Nanobody substitutions against a Streptomyces methyltransferase

The target was a class I SAM-dependent methyltransferase from Streptomyces.

Target sequence: MALGGITKQATGFLARAYDSLSRPLHPSVAELIGRNIRSADGPWLEPFNGQHARQRMFRSLVGAVRPAALFESGSYRGASTRFLWHVSGKPVYTAEKNPNFARYVAREFRHVPEVKVLNHDSRDALQLLHSGGHIASSEPFLCYLDAHWNADIPLRDEVAFVLRNWPLSVIVIDDFKVPDDDGYGFDVYGRTELSLAYLGQAVGDSDILWPSCPARAETGYRRGCVVLASPKLAAIVGELPELRRIPGLTVTG

Starting nanobody, numbered sequentially along the chain: EVQLVESGGGLVQPGGSLRLSCAASRFRVSIAYMYWVRQAPGKGLEWVSEIERDGGDTKYPDSVKGRFTISRDNAKNTLYLQMNSLRPEDTAVYYCAAKINYWYTADGDDQKNYRGQGTLVTVSS

Structure prediction before any mutation:
Amino acid sequence: MALGGITKQATGFLARAYDSLSRPLHPSVAELIGRNIRSADGPWLEPFNGQHARQRMFRSLVGAVRPAALFESGSYRGASTRFLWHVSGKPVYTAEKNPNFARYVAREFRHVPEVKVLNHDSRDALQLLHSGGHIASSEPFLCYLDAHWNADIPLRDEVAFVLRNWPLSVIVIDDFKVPDDDGYGFDVYGRTELSLAYLGQAVGDSDILWPSCPARAETGYRRGCVVLASPKLAAIVGELPELRRIPGLTVTG
Amino acid sequence: EVQLVESGGGLVQPGGSLRLSCAASRFRVSIAYMYWVRQAPGKGLEWVSEIERDGGDTKYPDSVKGRFTISRDNAKNTLYLQMNSLRPEDTAVYYCAAKINYWYTADGDDQKNYRGQGTLVTVSS
Repeated sequence: MALGGITKQATGFLARAYDSLSRPLHPSVAELIGRNIRSADGPWLEPFNGQHARQRMFRSLVGAVRPAALFESGSYRGASTRFLWHVSGKPVYTAEKNPNFARYVAREFRHVPEVKVLNHDSRDALQLLHSGGHIASSEPFLCYLDAHWNADIPLRDEVAFVLRNWPLSVIVIDDFKVPDDDGYGFDVYGRTELSLAYLGQAVGDSDILWPSCPARAETGYRRGCVVLASPKLAAIVGELPELRRIPGLTVTG
Repeated sequence: EVQLVESGGGLVQPGGSLRLSCAASRFRVSIAYMYWVRQAPGKGLEWVSEIERDGGDTKYPDSVKGRFTISRDNAKNTLYLQMNSLRPEDTAVYYCAAKINYWYTADGDDQKNYRGQGTLVTVSS
């Protein structure tokens, strides 16, 4: 893919130079500089795979849900982390199992106390946040789940845990099959498609919503997603123009 | 919330062996720095062993090195201390402890420390 193809020595040098320049900077200035760093051969990293409609969807979700905190699984280089913090102004808890990526993101956000980097598997991170009382069950909570890169797919466990423990929650799952739009890509791990059928009963009573933007109109890598809204937030989330329902769709387990 | 429960203590003769167990709940032992400390009668706390959260490195003070072995079983979520060649000076209440790093900050890690209720080991003839 385009991101995987930009690992030349020149790209590595620019990434290291950016890191040095951004460490002592105000978060807004660091973010601006990071947005403008480009590889010698390709585009810079943008939040949510460069999908501008997806970015608008997140802004609308944050505005409607008014979360007290956000959770992200899979920090990578922090582009989505930066976006989530910028649009919400609230604590962003980001879990990154890879210690090198976790260290990188922690350095990027060393002067932004609202961004908390947990070097744990996302399931352990959620357990610690709950048992430690860092996100009260009575408060709105927005999750962006994107840590599903291998045969151990944490997603079903993550969804079930969040919905069980935070009744005012909204979950956005990336790289997810959009049933009626094959223009959106999605992940497949072995024989398992990242889809509603995979989630099965884990969705519980949540309302299930999809991007209103058709894939052909989206920018960037055009990866699908799904939004799960807890029952108490379903009406507010369901009214957002960036989201739609698919009539007659049922969960198959 | 987080709980650590020790077991396996008792009376043993000098030169004997005991294996202490520590059952952990509401966190996985693999994500924490796990360690054992002991408190002899009328004395302060003494560190006796440590195992890194990545399951690799173990550390011991000279007083127990070669005699004690710390280990963990992630499937059982349990920490162990194998104590061999026990001496009367090993008599103490042994505590299982965990240090959990929650997140990175500019000022260092945010860490929470947990300790169990302890199990008594008596080494006497």

None of these binders was made or tested; all structures and outcomes were computed.

The first mutant changed the binder's tyrosine 102 to arginine, and the predicted result was weaker binding. In the CDR3 loop, Tyr102 had rested against the target's Leu128 and His134, whereas the arginine variant could not be placed reliably. A charged side chain probably suited this largely nonpolar patch poorly. The starting design remained the current lead.

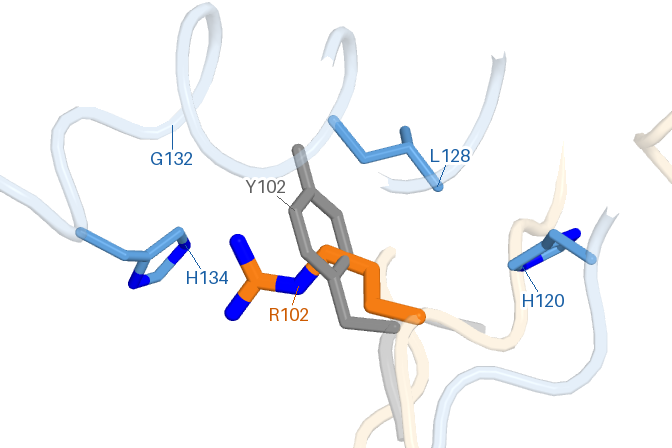
Tyrosine 102 (gray) to arginine (orange), with target residues His120, Leu128, Gly132 and His134 in blue. Dashes in these pictures mark polar contacts in a single prediction; the text counts only contacts that most of the models share.

Next to the current lead, the mutant changing asparagine 101 to leucine was predicted to bind better. This CDR3 position hydrogen-bonded to the target's His120 through its backbone, before and after. Elsewhere, the backbone of the binder's Arg26 gained a hydrogen bond to the target's Gln127, so the benefit may have been indirect. Leu101 was carried forward.

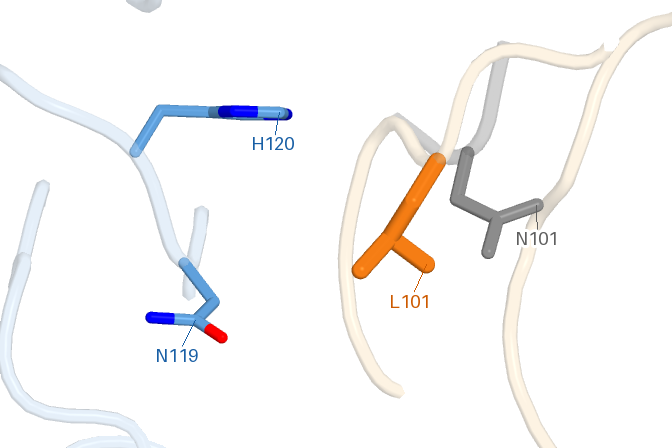
Asparagine 101 to leucine, beside the target's Asn119 and His120.

With isoleucine 31 changed to methionine in CDR1, predicted engagement of the target waned. Both side chains lay against the target's His120, Asp124 and Leu128, but the binder's Arg26 lost its backbone hydrogen bonds to the target's Gln127 and Ser131. The longer, unbranched methionine may have nudged the loop aside. Ile31 stayed.

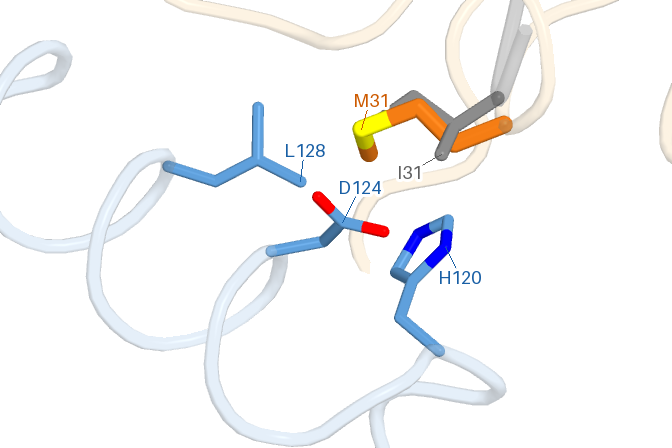
Isoleucine 31 to methionine, with the target's His120, Asp124 and Leu128.

The substitution of tryptophan 103 to aspartate had a strongly unfavorable effect on modelled binding. From CDR3, the large ring system had covered the target's Tyr93, Lys116, Val117, Leu118 and His134. Aspartate gave no dependable complex, presumably because a small, charged group could not replace that broad packing, and it was dropped.

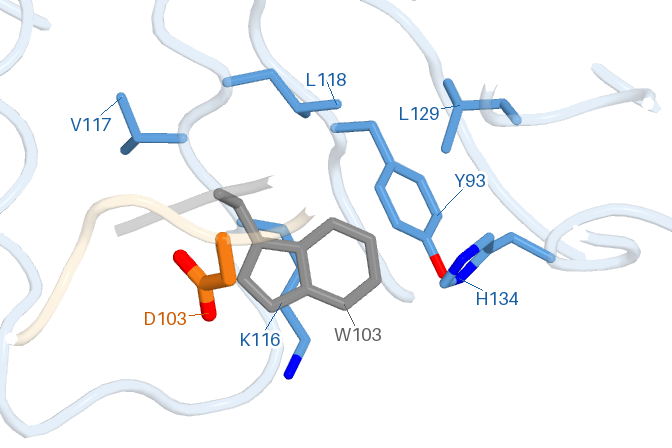
Tryptophan 103 to aspartate, among target residues including Tyr93, Leu118 and His134.

Judged against the current lead, changing arginine 28 to lysine greatly diminished predicted binding. Arg28, in CDR1, had formed a salt bridge with the target's Asp124, and the mutant's position on the target was uncertain. Lysine preserved the positive charge, which suggested that arginine's reach or its flat, hydrogen-bonding tip also mattered. Arg28 was retained.

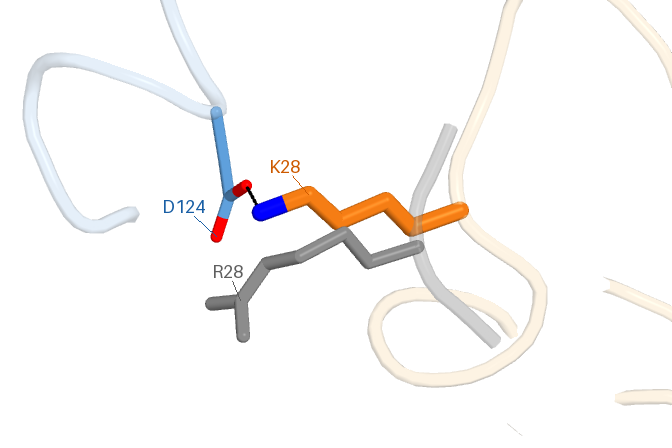
Arginine 28 to lysine, next to the target's Asp124.

Had the binder taken on the substitution of arginine 26 to tyrosine, the expected result would have been about the same binding. This CDR1 position kept its packing and backbone hydrogen bond with the target's Ser131, though its bond to the target's Gln127 disappeared. Either side chain seemed adequate, and the current lead kept arginine.

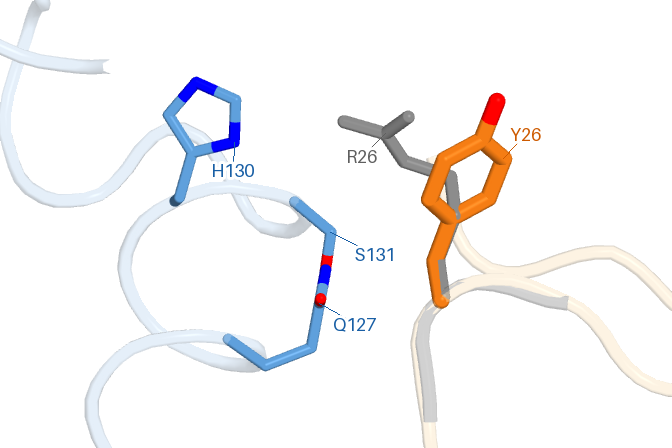
Arginine 26 to tyrosine, near the target's Gln127, His130 and Ser131.

Compared with the current lead, the mutant changing tyrosine 102 to aspartate was predicted to bind far worse. The ring that had met the target's Leu128 and His134 was gone, and no trustworthy arrangement emerged. Aspartate offered little nonpolar surface, and its charge would probably have been costly to bury there. Tyr102 stayed.

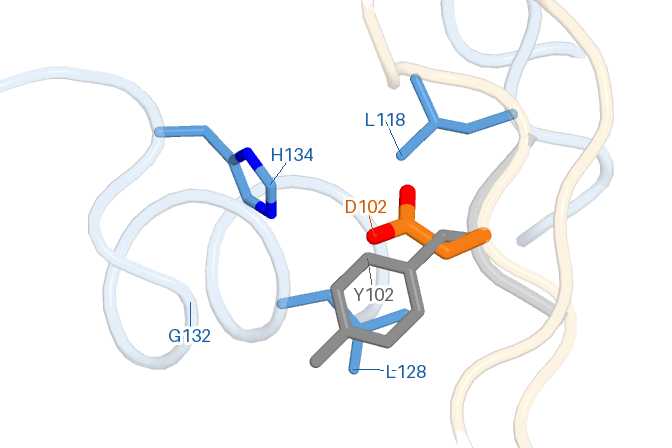
Tyrosine 102 to aspartate, overlaid on the earlier design's pose, with the target's Leu118, Leu128, Gly132 and His134.

After a change of aspartate 109 to leucine in CDR3, computed engagement persisted roughly unchanged. Asp109 had formed a salt bridge with the target's Arg103, while leucine found no lasting partner. The binder's Tyr104 also lost a hydrogen bond to the target's Asn119. These polar links apparently added little overall, as can happen when water competes for them. The substitution was not adopted.

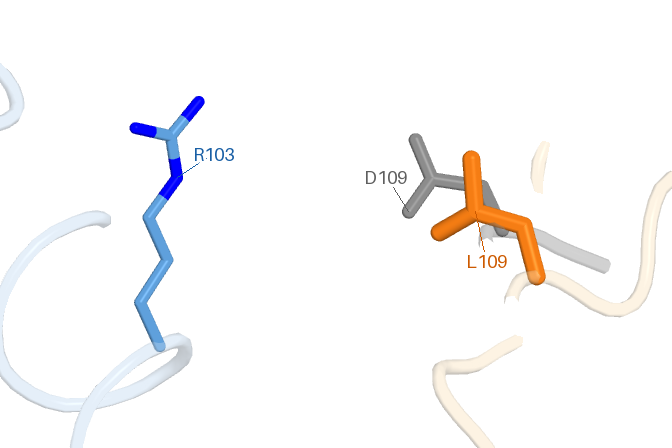
Aspartate 109 to leucine, with the target's Arg103.

For arginine 28 to glutamate, the predicted effect on binding was severely unfavorable. The substitution removed the positive partner of the target's Asp124, and the complex could not be modelled with confidence. Repulsion between acids was plausible, although the lysine result suggested that losing arginine was damaging enough. The current lead stood.

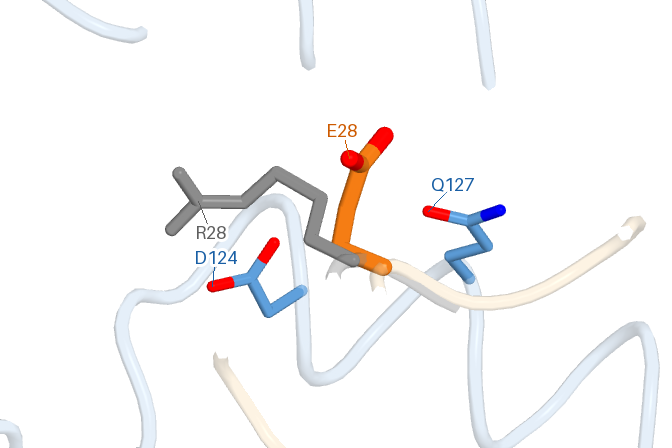
Arginine 28 to glutamate, beside the target's Asp124 and Gln127.

Set against the current lead, changing asparagine 113 to aspartate conferred essentially no change in predicted binding. Neither residue at this CDR3 position made sustained contact with the target, which probably explained why the added charge mattered so little. Asn113 was left in place.

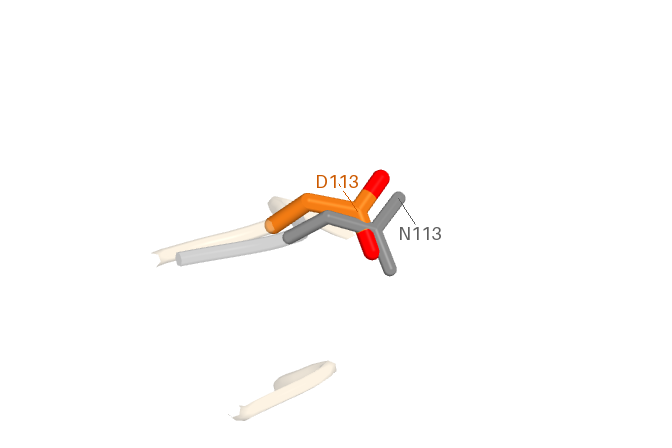
Asparagine 113 to aspartate, with no target residue near enough to draw.

Changing phenylalanine 27 to asparagine resulted in a large loss of predicted binding. Phe27 had only grazed the target's Gln127 and Leu128, yet the mutant had no convincing placement. Those contacts did not explain the loss; perhaps the ring supported the shape of CDR1, including the neighboring Arg28. Phenylalanine was kept.

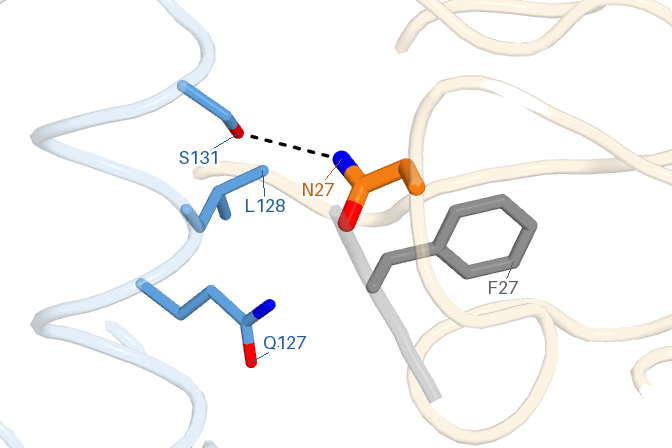
Phenylalanine 27 to asparagine, near the target's Gln127, Leu128 and Ser131.

Beside the current lead, the mutant changing tryptophan 103 to glutamate was expected to bind far worse. Tryptophan's packing across the target's Tyr93, Lys116, Val117, Leu118 and His134 gave way to an uncertain complex. Although longer than aspartate, glutamate seemed similarly unable to stand in for an aromatic surface, and it was rejected.

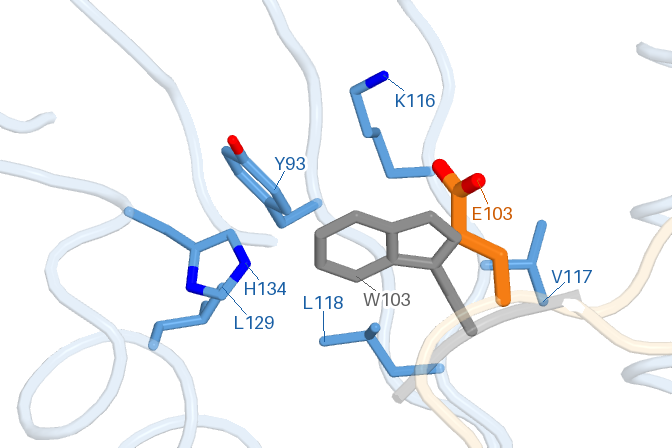
Tryptophan 103 to glutamate, among target residues including Tyr93, Lys116 and Leu118.

With threonine 105 changed to serine in CDR3, predicted engagement intensified. Threonine had made no consistent target contact, whereas serine hydrogen-bonded to the backbone of the target's Pro113. The binder's Trp103, Tyr104 and Ala106 gained packing against the target's Leu129, Val117 and His111, respectively. Meanwhile, Tyr104 gave up packing with the target's Ala102 and Arg103 and a hydrogen bond to its Asn119. Removing a methyl group may have let the loop settle differently. This mutant became the current lead.

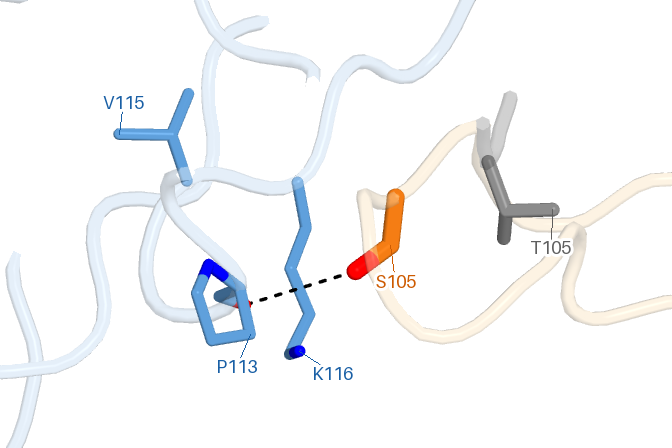
Threonine 105 to serine, with the target's Pro113, Val115 and Lys116.

The computed effect of changing tryptophan 103 to proline was highly unfavorable for binding. Tryptophan's broad footprint now included the target's Leu129, and without that side chain there was again no reliable placement. Proline may also have strained the backbone, but the missing ring system was common to every substitution here. Trp103 stayed.

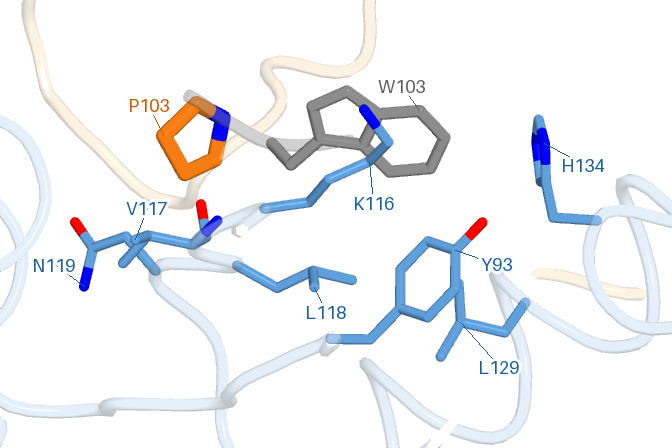
Tryptophan 103 to proline, overlaid on the earlier design's pose, with target residues including Tyr93, Leu118 and Leu129.

Judged against the current lead, changing tyrosine 102 to leucine diminished predicted binding. Leucine still met the target's Leu128 and His134, but the binder shifted: its Ser105 gained a hydrogen bond to the target's Lys116, while its Trp103 lost contact with the target's Val117. Together with the charged replacements, this suggested that tyrosine's shape mattered as well as its nonpolar surface. Tyr102 was retained.

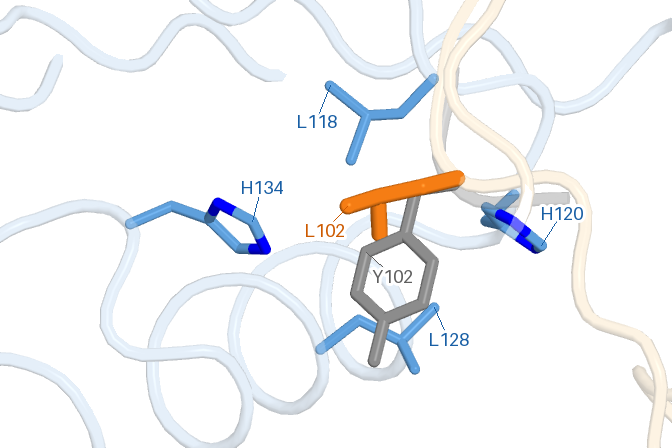
Tyrosine 102 to leucine, with the old binder laid onto the new pose beside the target's Leu118, His120, Leu128 and His134.

When the binder took on the substitution of aspartate 110 to tyrosine, the result was an improvement in predicted binding. In CDR3, Asp110 had only brushed the target's His134, whereas tyrosine packed against it. The added aromatic contact apparently outweighed the loss of the hydrogen bond from the binder's Ser105 to the target's Pro113 backbone. Tyr110 was kept.

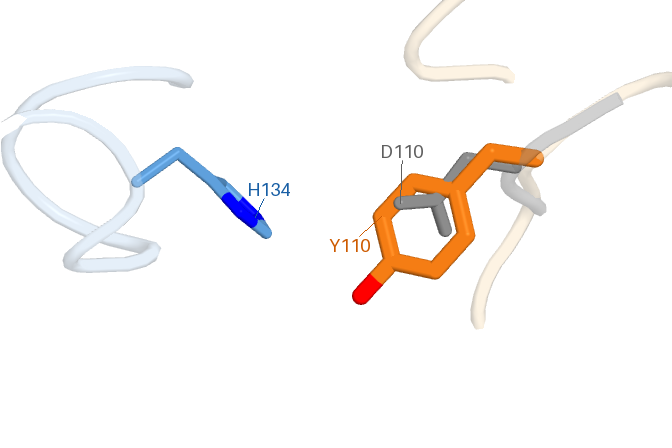
Aspartate 110 to tyrosine, beside the target's His134.

The best design overall combined Leu101, Ser105 and Tyr110. Its predicted binding ranked far above that of the starting nanobody, with moderate confidence in the modelled interface.

Final sequence: EVQLVESGGGLVQPGGSLRLSCAASRFRVSIAYMYWVRQAPGKGLEWVSEIERDGGDTKYPDSVKGRFTISRDNAKNTLYLQMNSLRPEDTAVYYCAAKILYWYSADGDYQKNYRGQGTLVTVSS

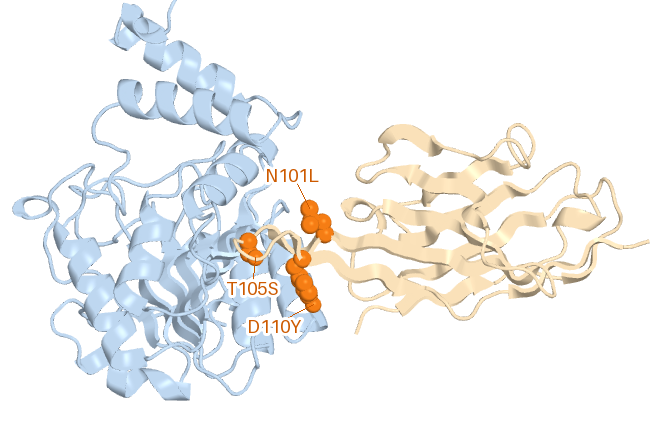
The whole final complex, with the target pale blue, the binder pale orange and side chains that differ from the start as orange spheres.

The predictions favored an aromatic CDR3. The binder's Trp103 spread over the target's strand residues Tyr93 and Lys116 to Leu118, reaching Leu129 and His134. The binder's Tyr102 covered the target's Leu128 and His134, joined by its own Ile100 at the former and Tyr110 at the latter. Its Tyr104 paired backbone to backbone with the target's Val117, and its small Ala106 lay against the target loop from Arg110 to Pro113, though neither was varied. Leucine was preferred at binder position 101 and serine at 105, possibly for their effects on loop shape.

In CDR1, the predictions favored arginine specifically at 28, facing the target's Asp124, branched isoleucine at 31, and phenylalanine at 27 despite its light contact. Binder positions 26, 109 and 113 tolerated the substitutions tried. The changes to avoid were charged residues or leucine at 102, acids or proline at 103, lysine or glutamate at 28, methionine at 31 and asparagine at 27.